Student: The target is glia maturation factor, with this sequence: MSQSPEVCDVDEALVAKLKAFRFRKATNNAAIIMKIDMNKQLVVLDEELEDISLDDLRNELPEQQPRYPFGFPCYQHHHGDGRVSYPLIFIFSSPCDCKPVMQMMYAGSKLRLVKTLNLTKVFEVRDTEELTEEWLKDKLSLFT

The starting design is a 64-residue minibinder: GIRERARELRARAIRLYASFPEGSEDAREARFMILQFAKHFESGSERRFEAFLDFLERYLESVQ

Predicted complex (target, then binder):
């Protein structure tokens, strides 16, 4: 019986922004980075990024703090059956150099965030340098 | 039982909080855990509360 704690709730303003982001008509490469606000005990907006590459995202992520980037609607995924899709991707960035307590807080808050947004493409990196197009291609290959 | 475990873990968290300098990052982290304890205690879900106690225990072991 797997028990996952639900540490932080999700800020209502963030939920609204993520719904708008998810259903926006624009197809440019964009991302939203989310973080935990310790004082409010909420997952909140950290940054909004427009017209960015995966490399740009990697450079924006802290190497010693966890974060939750979400986005990349313009990345093309070529399925083995010839289909092409443009998935929205949630990443739990949990660098190994983070304080264990911070990794625990973010890990314990991830499930509620994922459930609240009905996310299906949920991946984790333990080093921001892992966040490459090759890595993403490999992860997406697990979905048909 | 679960009530005695909860009291013990909360007491450990409060002692840990008191051991850190006021305003320090470590104190803020400990305070966060104490506030989360209260939230999960009030939730009424014994299953979620026990999951939180496991989480709190791992935290305490990581900093002690």
């Amino acid at each position: 019986m797997s028990q996952s704690p639900e540490v932080c709730d999700v800020d209502e303003a963030l939920v609204a922004k993520l719904k708008a982001f998810r259903f926006r008509k624009a197809t440019n490469n964009a991302a939203i980075i989310m973080k935990i606000d310790m004082n409010k005990q909420l997952v909140v907006l950290d940054e909004e990024l427009e017209d960015i590459s995966l490399d740009d995202l990697r450079n924006e992520l802290p190497e010693q703090q966890p974060r939750y980037p979400f986005g990349f609607p313009c990345y093309q995924h070529h399925h083995g059956d010839g289909r092409v899709s443009y998935p929205l991707i949630f990443i739990f960035s949990s660098p190994c150099d983070c304080k264990p307590v911070m990794q625990m807080m973010y890990a314990g808050s991830k499930l509620r965030l994922v459930k609240t947004l009905n996310l299906t493409k949920v991946f984790e990196v333990r080093d921001t340098e892992e966040l490459t197009e090759e890595w993403l291609k490999d992860k997406l290959s697990l979905f048909t | 039982g679960i009530r005695e475990r909860a009291r013990e873990l909360r007491a450990r968290a409060i002692r840990l909080y008191a051991s850190f300098p006021e305003g320090s990052e470590d104190a803020r982290e400990a305070r966060f855990m104490i506030l989360q304890f209260a939230k999960h205690f009030e939730s009424g879900s014994e299953r979620r509360f026990e999951a939180f106690l496991d989480f709190l225990e791992r935290y305490l072991e990581s900093v002690q």

Where do they meet?

Tutor: Every structure and outcome here is computed, and none is measured. The binder's second and third helices face the target's N-terminal loop, its Met38 to Gln41 stretch, and a helix bearing Val101, Met104 and Met105. Binder residues Phe32, Phe55 and Tyr59 meet mostly nonpolar surface, Gln36 and His40 make hydrogen bonds, and Asp26, Glu29 and Lys39 form salt bridges.

Student: If Phe32Leu/Leu35Ile were adopted in the binder, would it be worth keeping?

Tutor: No, predicted binding declines. On helix 2, Phe32 lies against target Val7, Cys8, Met38, Gln41 and Met105, and Leu35 against target Gln41. The mutant has no reliable placement, and neither mutation can be blamed individually.

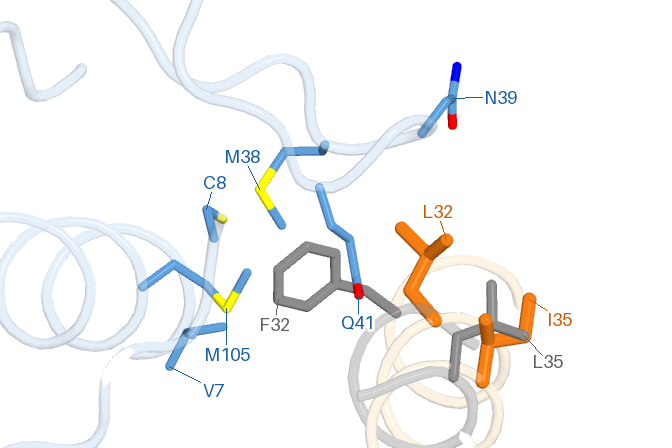
Phe32Leu/Leu35Ile, with old side chains gray, new ones orange and target residues blue, including Val7, Met38, Gln41 and Met105. The close-ups each come from a single predicted structure, whose polar contacts are dashed; some don't hold up in repeat predictions, and the text doesn't count them.

Student: Would you expect Glu29Ile to destabilise the complex?

Tutor: No, stability likely stays about the same. On helix 2, isoleucine keeps glutamate's contacts with target Met38 and Val101 but loses Met105 and the salt bridge to Lys99. Binder Asp26 loses its bridge too. New contacts, from binder Arg28 to target Asn39 and binder Arg58 to target Met104, may compensate. The starting design remains the incumbent, our best so far.

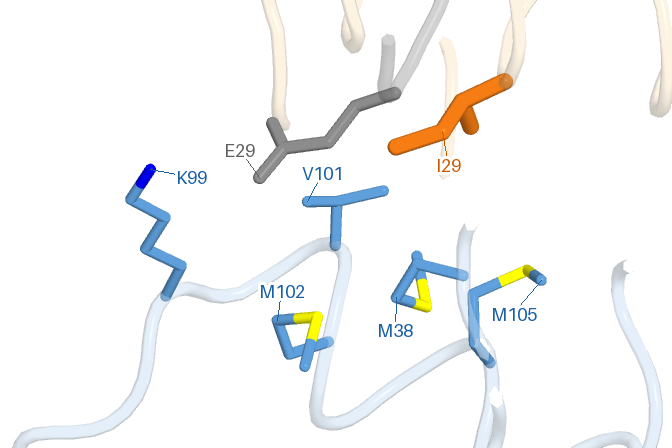
Glu29Ile beside target Met38, Lys99, Val101 and Met105.

Student: Quick sanity check on Phe32Ile: gain, loss, or wash?

Tutor: A predicted loss. The ring spanning the target's Val7, Met38 and Met105 is gone, and no clear binding mode emerges. A smaller, branched side chain probably cannot cover that patch, and isoleucine also suits helices only moderately.

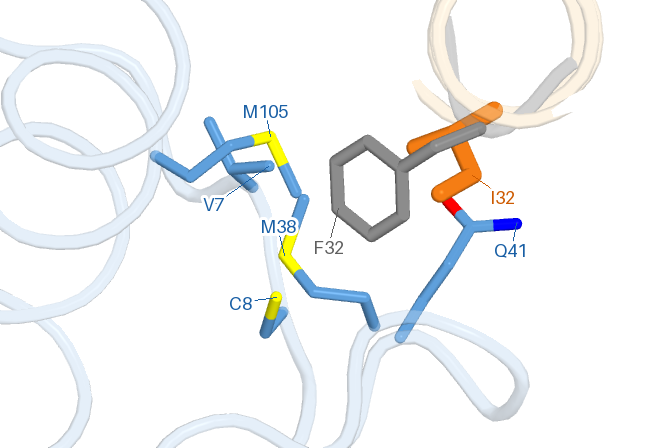
Phe32Ile beside target Val7, Cys8, Met38, Gln41 and Met105.

Student: Suppose Ser45Asp were introduced. What would happen to binding?

Tutor: It would likely improve, so this mutant becomes the incumbent. Neither residue at this binder loop position makes lasting contact with the target. Elsewhere, binder Ala51 now meets target Pro5, and binder Lys39 is no longer near the similarly charged target Arg112. Any benefit seems indirect.

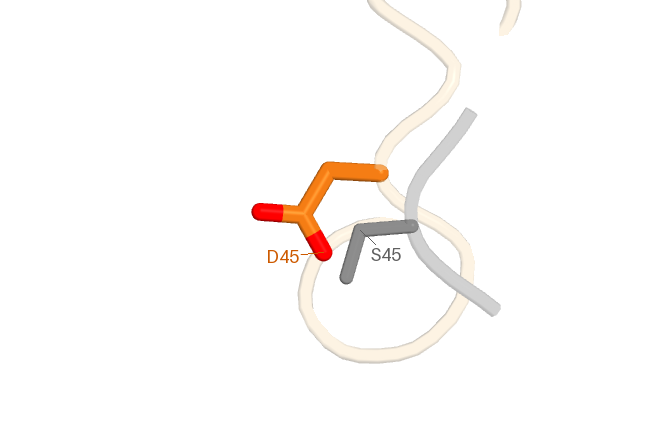
Ser45Asp, with no target residue near enough to draw.

Student: Does Gln36Trp raise, lower, or preserve binding?

Tutor: It lowers predicted binding sharply. In the incumbent, Gln36 on helix 2 rests against target Val7 and hydrogen-bonds with target Gln41. The mutant cannot be placed with confidence; tryptophan is probably too bulky here and cannot reproduce the amide's bonding.

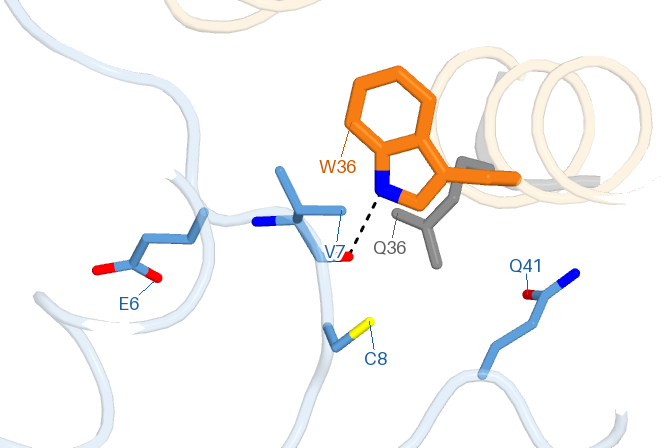
Gln36Trp beside target Glu6, Val7, Cys8 and Gln41.

Student: Is Glu25Tyr/His40Phe an improvement or a regression over the incumbent?

Tutor: A large predicted regression. On helix 2, Glu25 forms a salt bridge with target Lys99, and His40 hydrogen-bonds to the backbone of target Glu6. Tyrosine lacks the charge and phenylalanine the polar atoms. The mutant's placement is uncertain, and either change could be responsible.

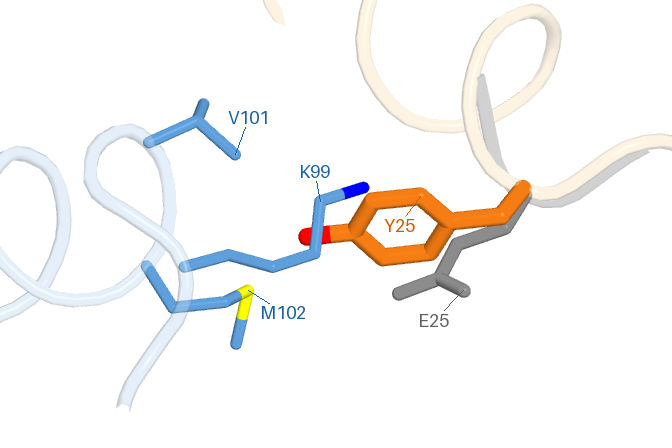
Glu25Tyr, overlaid on the earlier design's pose, beside target Lys99, Val101 and Met102.

Student: If Arg48Tyr were adopted, would it be worth keeping?

Tutor: No, modelled binding declines. Arg48, on helix 3, engages target Glu6 through packing, a salt bridge and a hydrogen bond to its backbone, though it also lies near the positive target Arg112. Tyrosine yields no dependable pose. Losing the hold on Glu6 may outweigh any relief from repulsion.

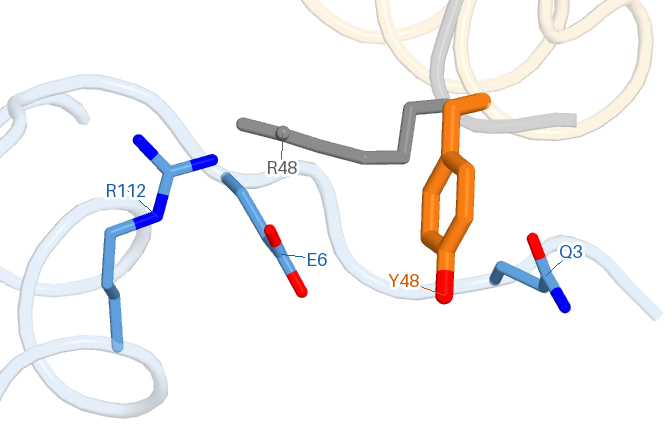
Arg48Tyr beside target Gln3, Glu6 and Arg112.

Student: Would you expect Lys39Asn to destabilise the complex?

Tutor: Yes, it is likely much less stable. Lys39 on helix 2 pairs with target Asp9, and the mutant finds no convincing fit. Asparagine is shorter and neutral, so the result suggests that this salt bridge matters.

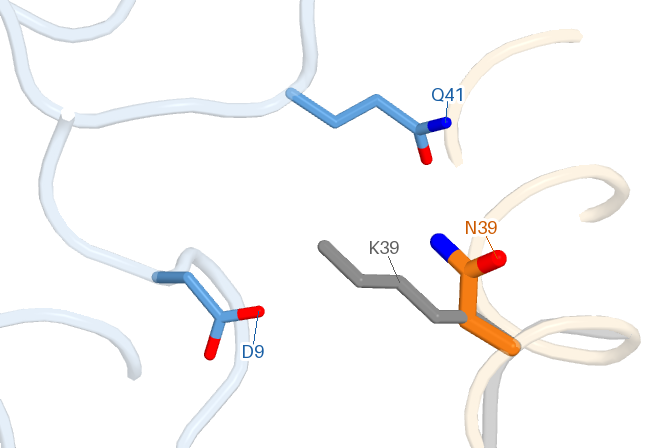
Lys39Asn, overlaid on the earlier design's pose, beside target Asp9 and Gln41.

Student: Quick check on Arg48Val/Phe55Leu: gain, loss, or wash?

Tutor: A computed loss. These helix 3 mutations remove both the arginine holding target Glu6 and the ring covering target Pro5, Val7 and Met104. Valine's side chain cannot hydrogen-bond, and leucine offers less surface. No trustworthy pose results, and the two effects cannot be separated.

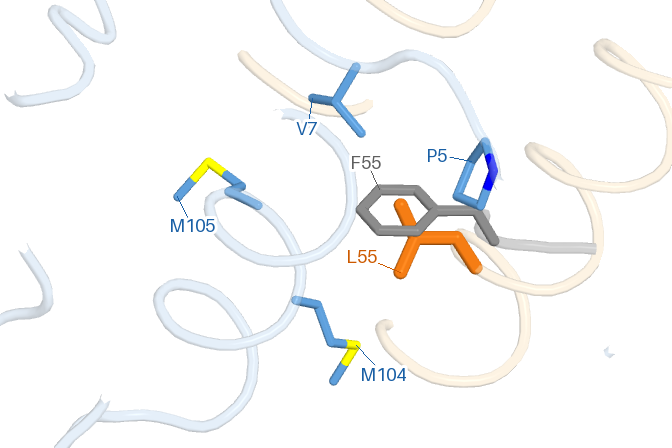
Phe55Leu beside target Pro5, Val7, Met104 and Met105.

Student: Suppose Phe55Met were introduced. What would happen?

Tutor: Binding would probably weaken greatly. Methionine is still hydrophobic, but it replaces a rigid ring against target Pro5, Val7 and Met104 with a flexible chain. That may loosen the fit in this design, though the mutant's pose is too uncertain to tell.

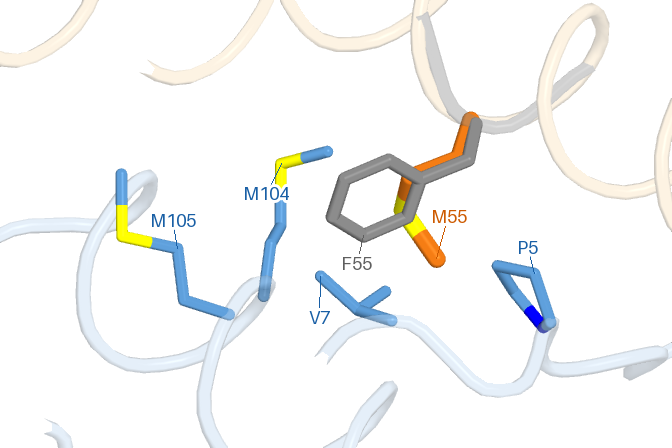
Phe55Met, overlaid on the earlier design's pose, beside target Pro5, Val7 and Met104.

Student: Does Phe55Ile raise, lower, or preserve binding?

Tutor: It lowers expected binding steeply. With isoleucine facing that same patch, the binder has no well-defined position. Hydrophobicity alone seems insufficient, and branching next to the backbone may give an awkward shape.

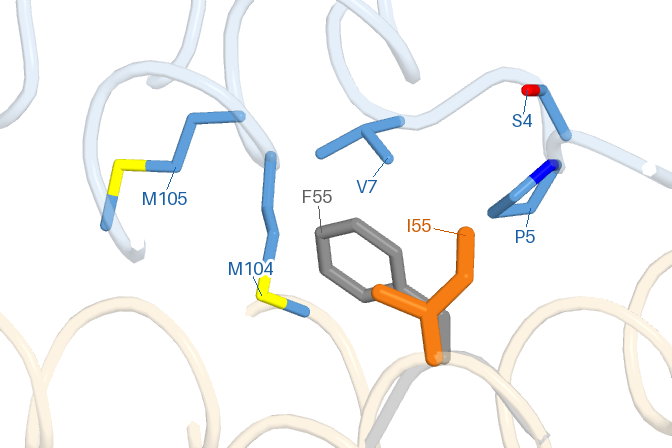
Phe55Ile, overlaid on the earlier design's pose, beside target Ser4, Pro5, Val7 and Met104.

Student: Is Arg48Gln/Phe55Met an improvement or a regression?

Tutor: A large predicted improvement, and both mutations join Ser45Asp in the incumbent. Gln48 still lies against target Glu6 and bonds to its backbone, giving up the salt bridge but also the like charge near target Arg112. Met55 keeps the ring's target partners, Pro5, Val7 and Met104. Binder Lys39 gains a hydrogen bond to target Val7's backbone and binder Phe52 reaches target Pro5, while binder Glu29 and Met33 leave target Met105.

Since Phe55Met alone fares badly, methionine's value depends on position 48. Glutamine may ease repulsion while preserving the hydrogen bond, but Arg48Gln is not tested alone.

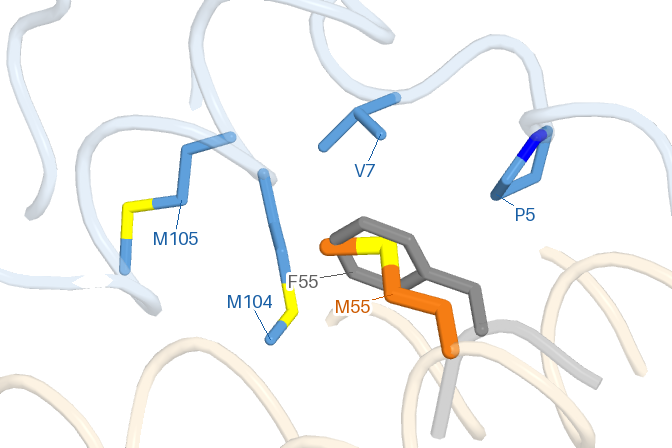
Phe55Met beside target Pro5, Val7, Met104 and Met105.

Student: If Met55Leu were adopted, would it be worth keeping?

Tutor: No, predicted binding falls a long way. Leucine retains target Pro5 and Met104 but loses Val7, although binder Glu29 regains target Met105. Methionine's longer, unbranched chain may reach where leucine cannot.

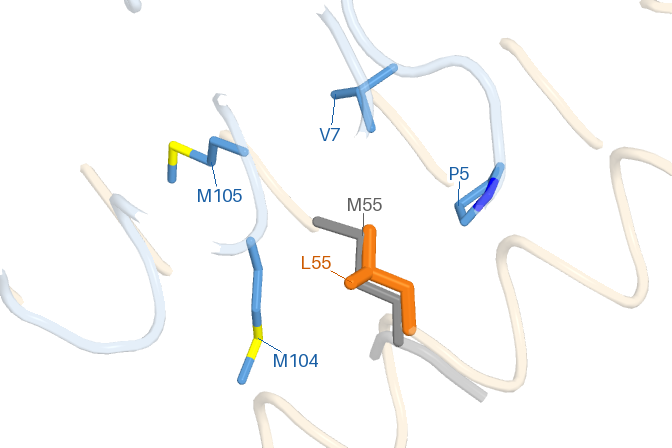
Met55Leu beside target Pro5, Val7, Met104 and Met105.

Student: Would you expect Gln36Arg/Ala51Ser to destabilise the complex?

Tutor: Yes, it is likely destabilised severely. The binder adopts a different pose: Arg36 meets target Thr27 instead of Val7 and Gln41, and Ser51 on helix 3 loses alanine's contact with target Pro5. Arginine may not fit glutamine's site, but the polar serine could contribute too.

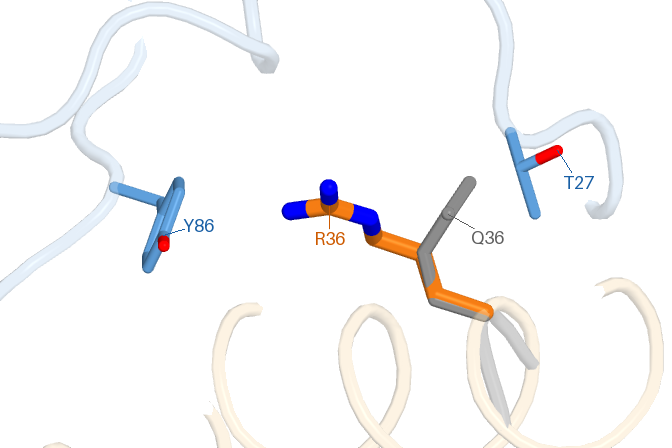
Gln36Arg, with the old binder overlaid on the new pose, beside target Thr27 and Tyr86.

Student: Quick check on Arg31Leu/Phe32Val: gain, loss, or wash?

Tutor: A heavy predicted loss. On helix 2, Arg31 only grazes target Asn39, and leucine makes no consistent contact. Val32 keeps target Met38, Gln41 and Met105 but loses Val7 and Cys8. That fits a need for a large side chain at 32, although Arg31Leu may share the blame.

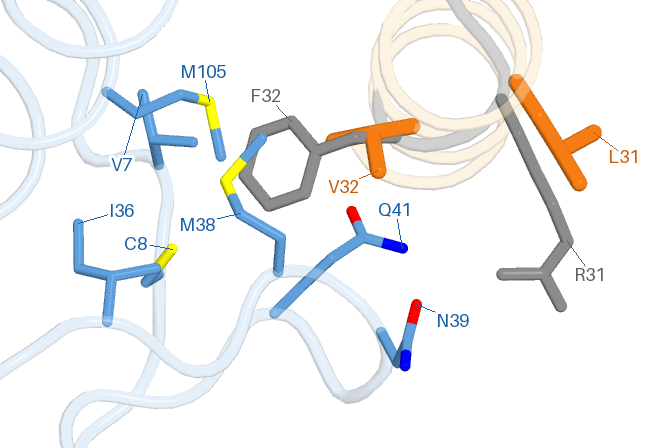
Arg31Leu/Phe32Val beside target Val7, Cys8, Met38, Asn39, Gln41 and Met105.

Student: Suppose Asp26Lys/Ala51Lys were introduced. What would happen?

Tutor: Binding would probably become much weaker. Asp26 on helix 2 pairs with target Lys99, so lysine there invites repulsion. At binder position 51, a long, charged chain replaces a methyl group against target Pro5. Either could explain why no credible pose emerges.

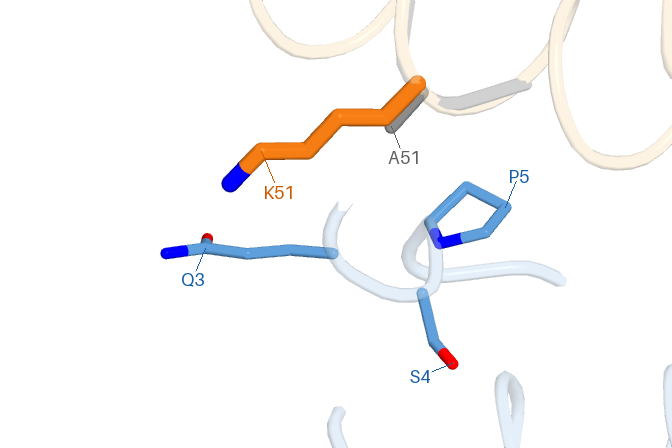
Ala51Lys, overlaid on the earlier design's pose, beside target Gln3, Ser4 and Pro5.

Student: Does Asp54Met raise, lower, or preserve binding?

Tutor: It lowers modelled binding. Both residues at this helix 3 position merely brush target Ser2, so the contacts do not explain the decline.

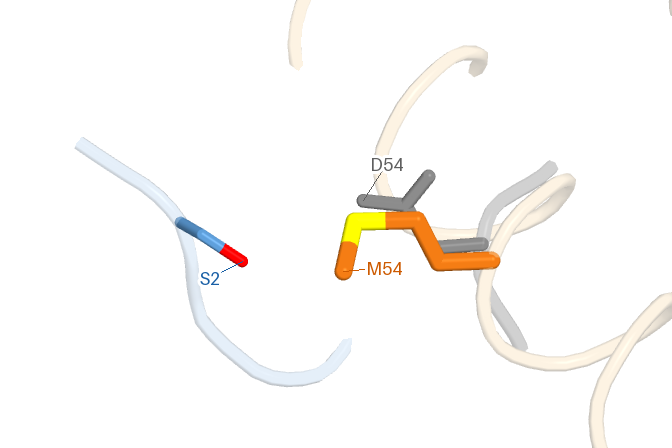
Asp54Met beside target Ser2.

Student: Is Ala51Leu an improvement or a regression over the incumbent?

Tutor: A predicted improvement, and it is kept. Alanine touches only target Pro5, whereas leucine lies along Gln3, Ser4 and Pro5. The broader packing apparently outweighs losing the hydrogen bond from binder Lys39 to target Val7's backbone.

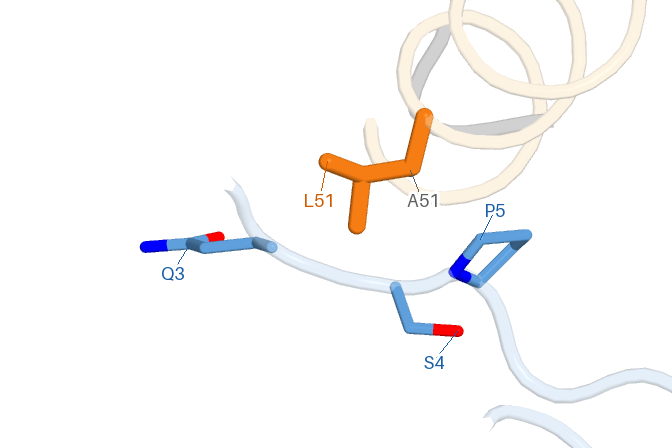
Ala51Leu beside target Gln3, Ser4 and Pro5.

Student: Which design is best overall?

Tutor: Ser45Asp/Arg48Gln/Ala51Leu/Phe55Met, which has a confidently modelled interface and is predicted to bind far better than the start: GIRERARELRARAIRLYASFPEGSEDAREARFMILQFAKHFESGDERQFELFLDMLERYLESVQ

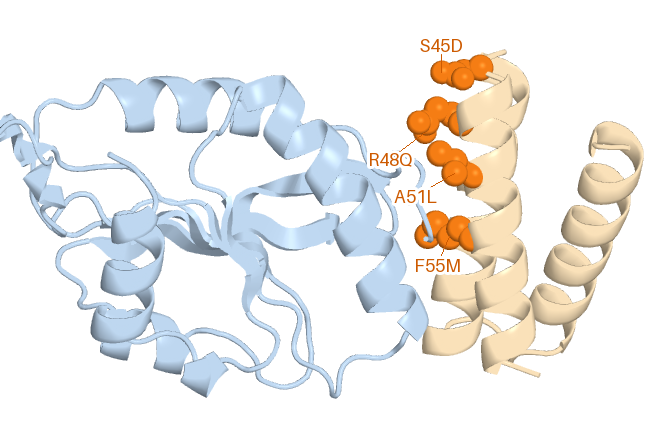
The final complex, with the target pale blue, the binder pale orange and side chains that differ from the start as orange spheres.

Student: What does this target want from a binder?

Tutor: The predictions favor close nonpolar packing along the target's N-terminal loop and the neighbouring methionines. On the binder, that means an aromatic Phe32 spanning target Val7, Cys8, Met38 and Met105, and Leu51 along target Gln3 to Pro5. Binder position 55 should reach target Pro5, Val7 and Met104: phenylalanine serves alongside Arg48, while methionine is favored only in combination with Gln48.

Around that core, they favor matched polar partners: binder Gln36 with target Gln41, positive Lys39 with target Asp9, and neutral Gln48 with the backbone of target Glu6. The best design also keeps binder His40 on that backbone and acidic residues facing target Lys99, though their individual worth is less clear and Glu29 tolerates isoleucine. Asp45 in the binder's loop appears to help indirectly.

The predictions argue against smaller branched residues at binder positions 32 and 55, bulky ones at 36, asparagine at 39, tyrosine at 48 and methionine at 54. They also favor judging mutations in context, since a side chain that fails alone can belong to the best combination.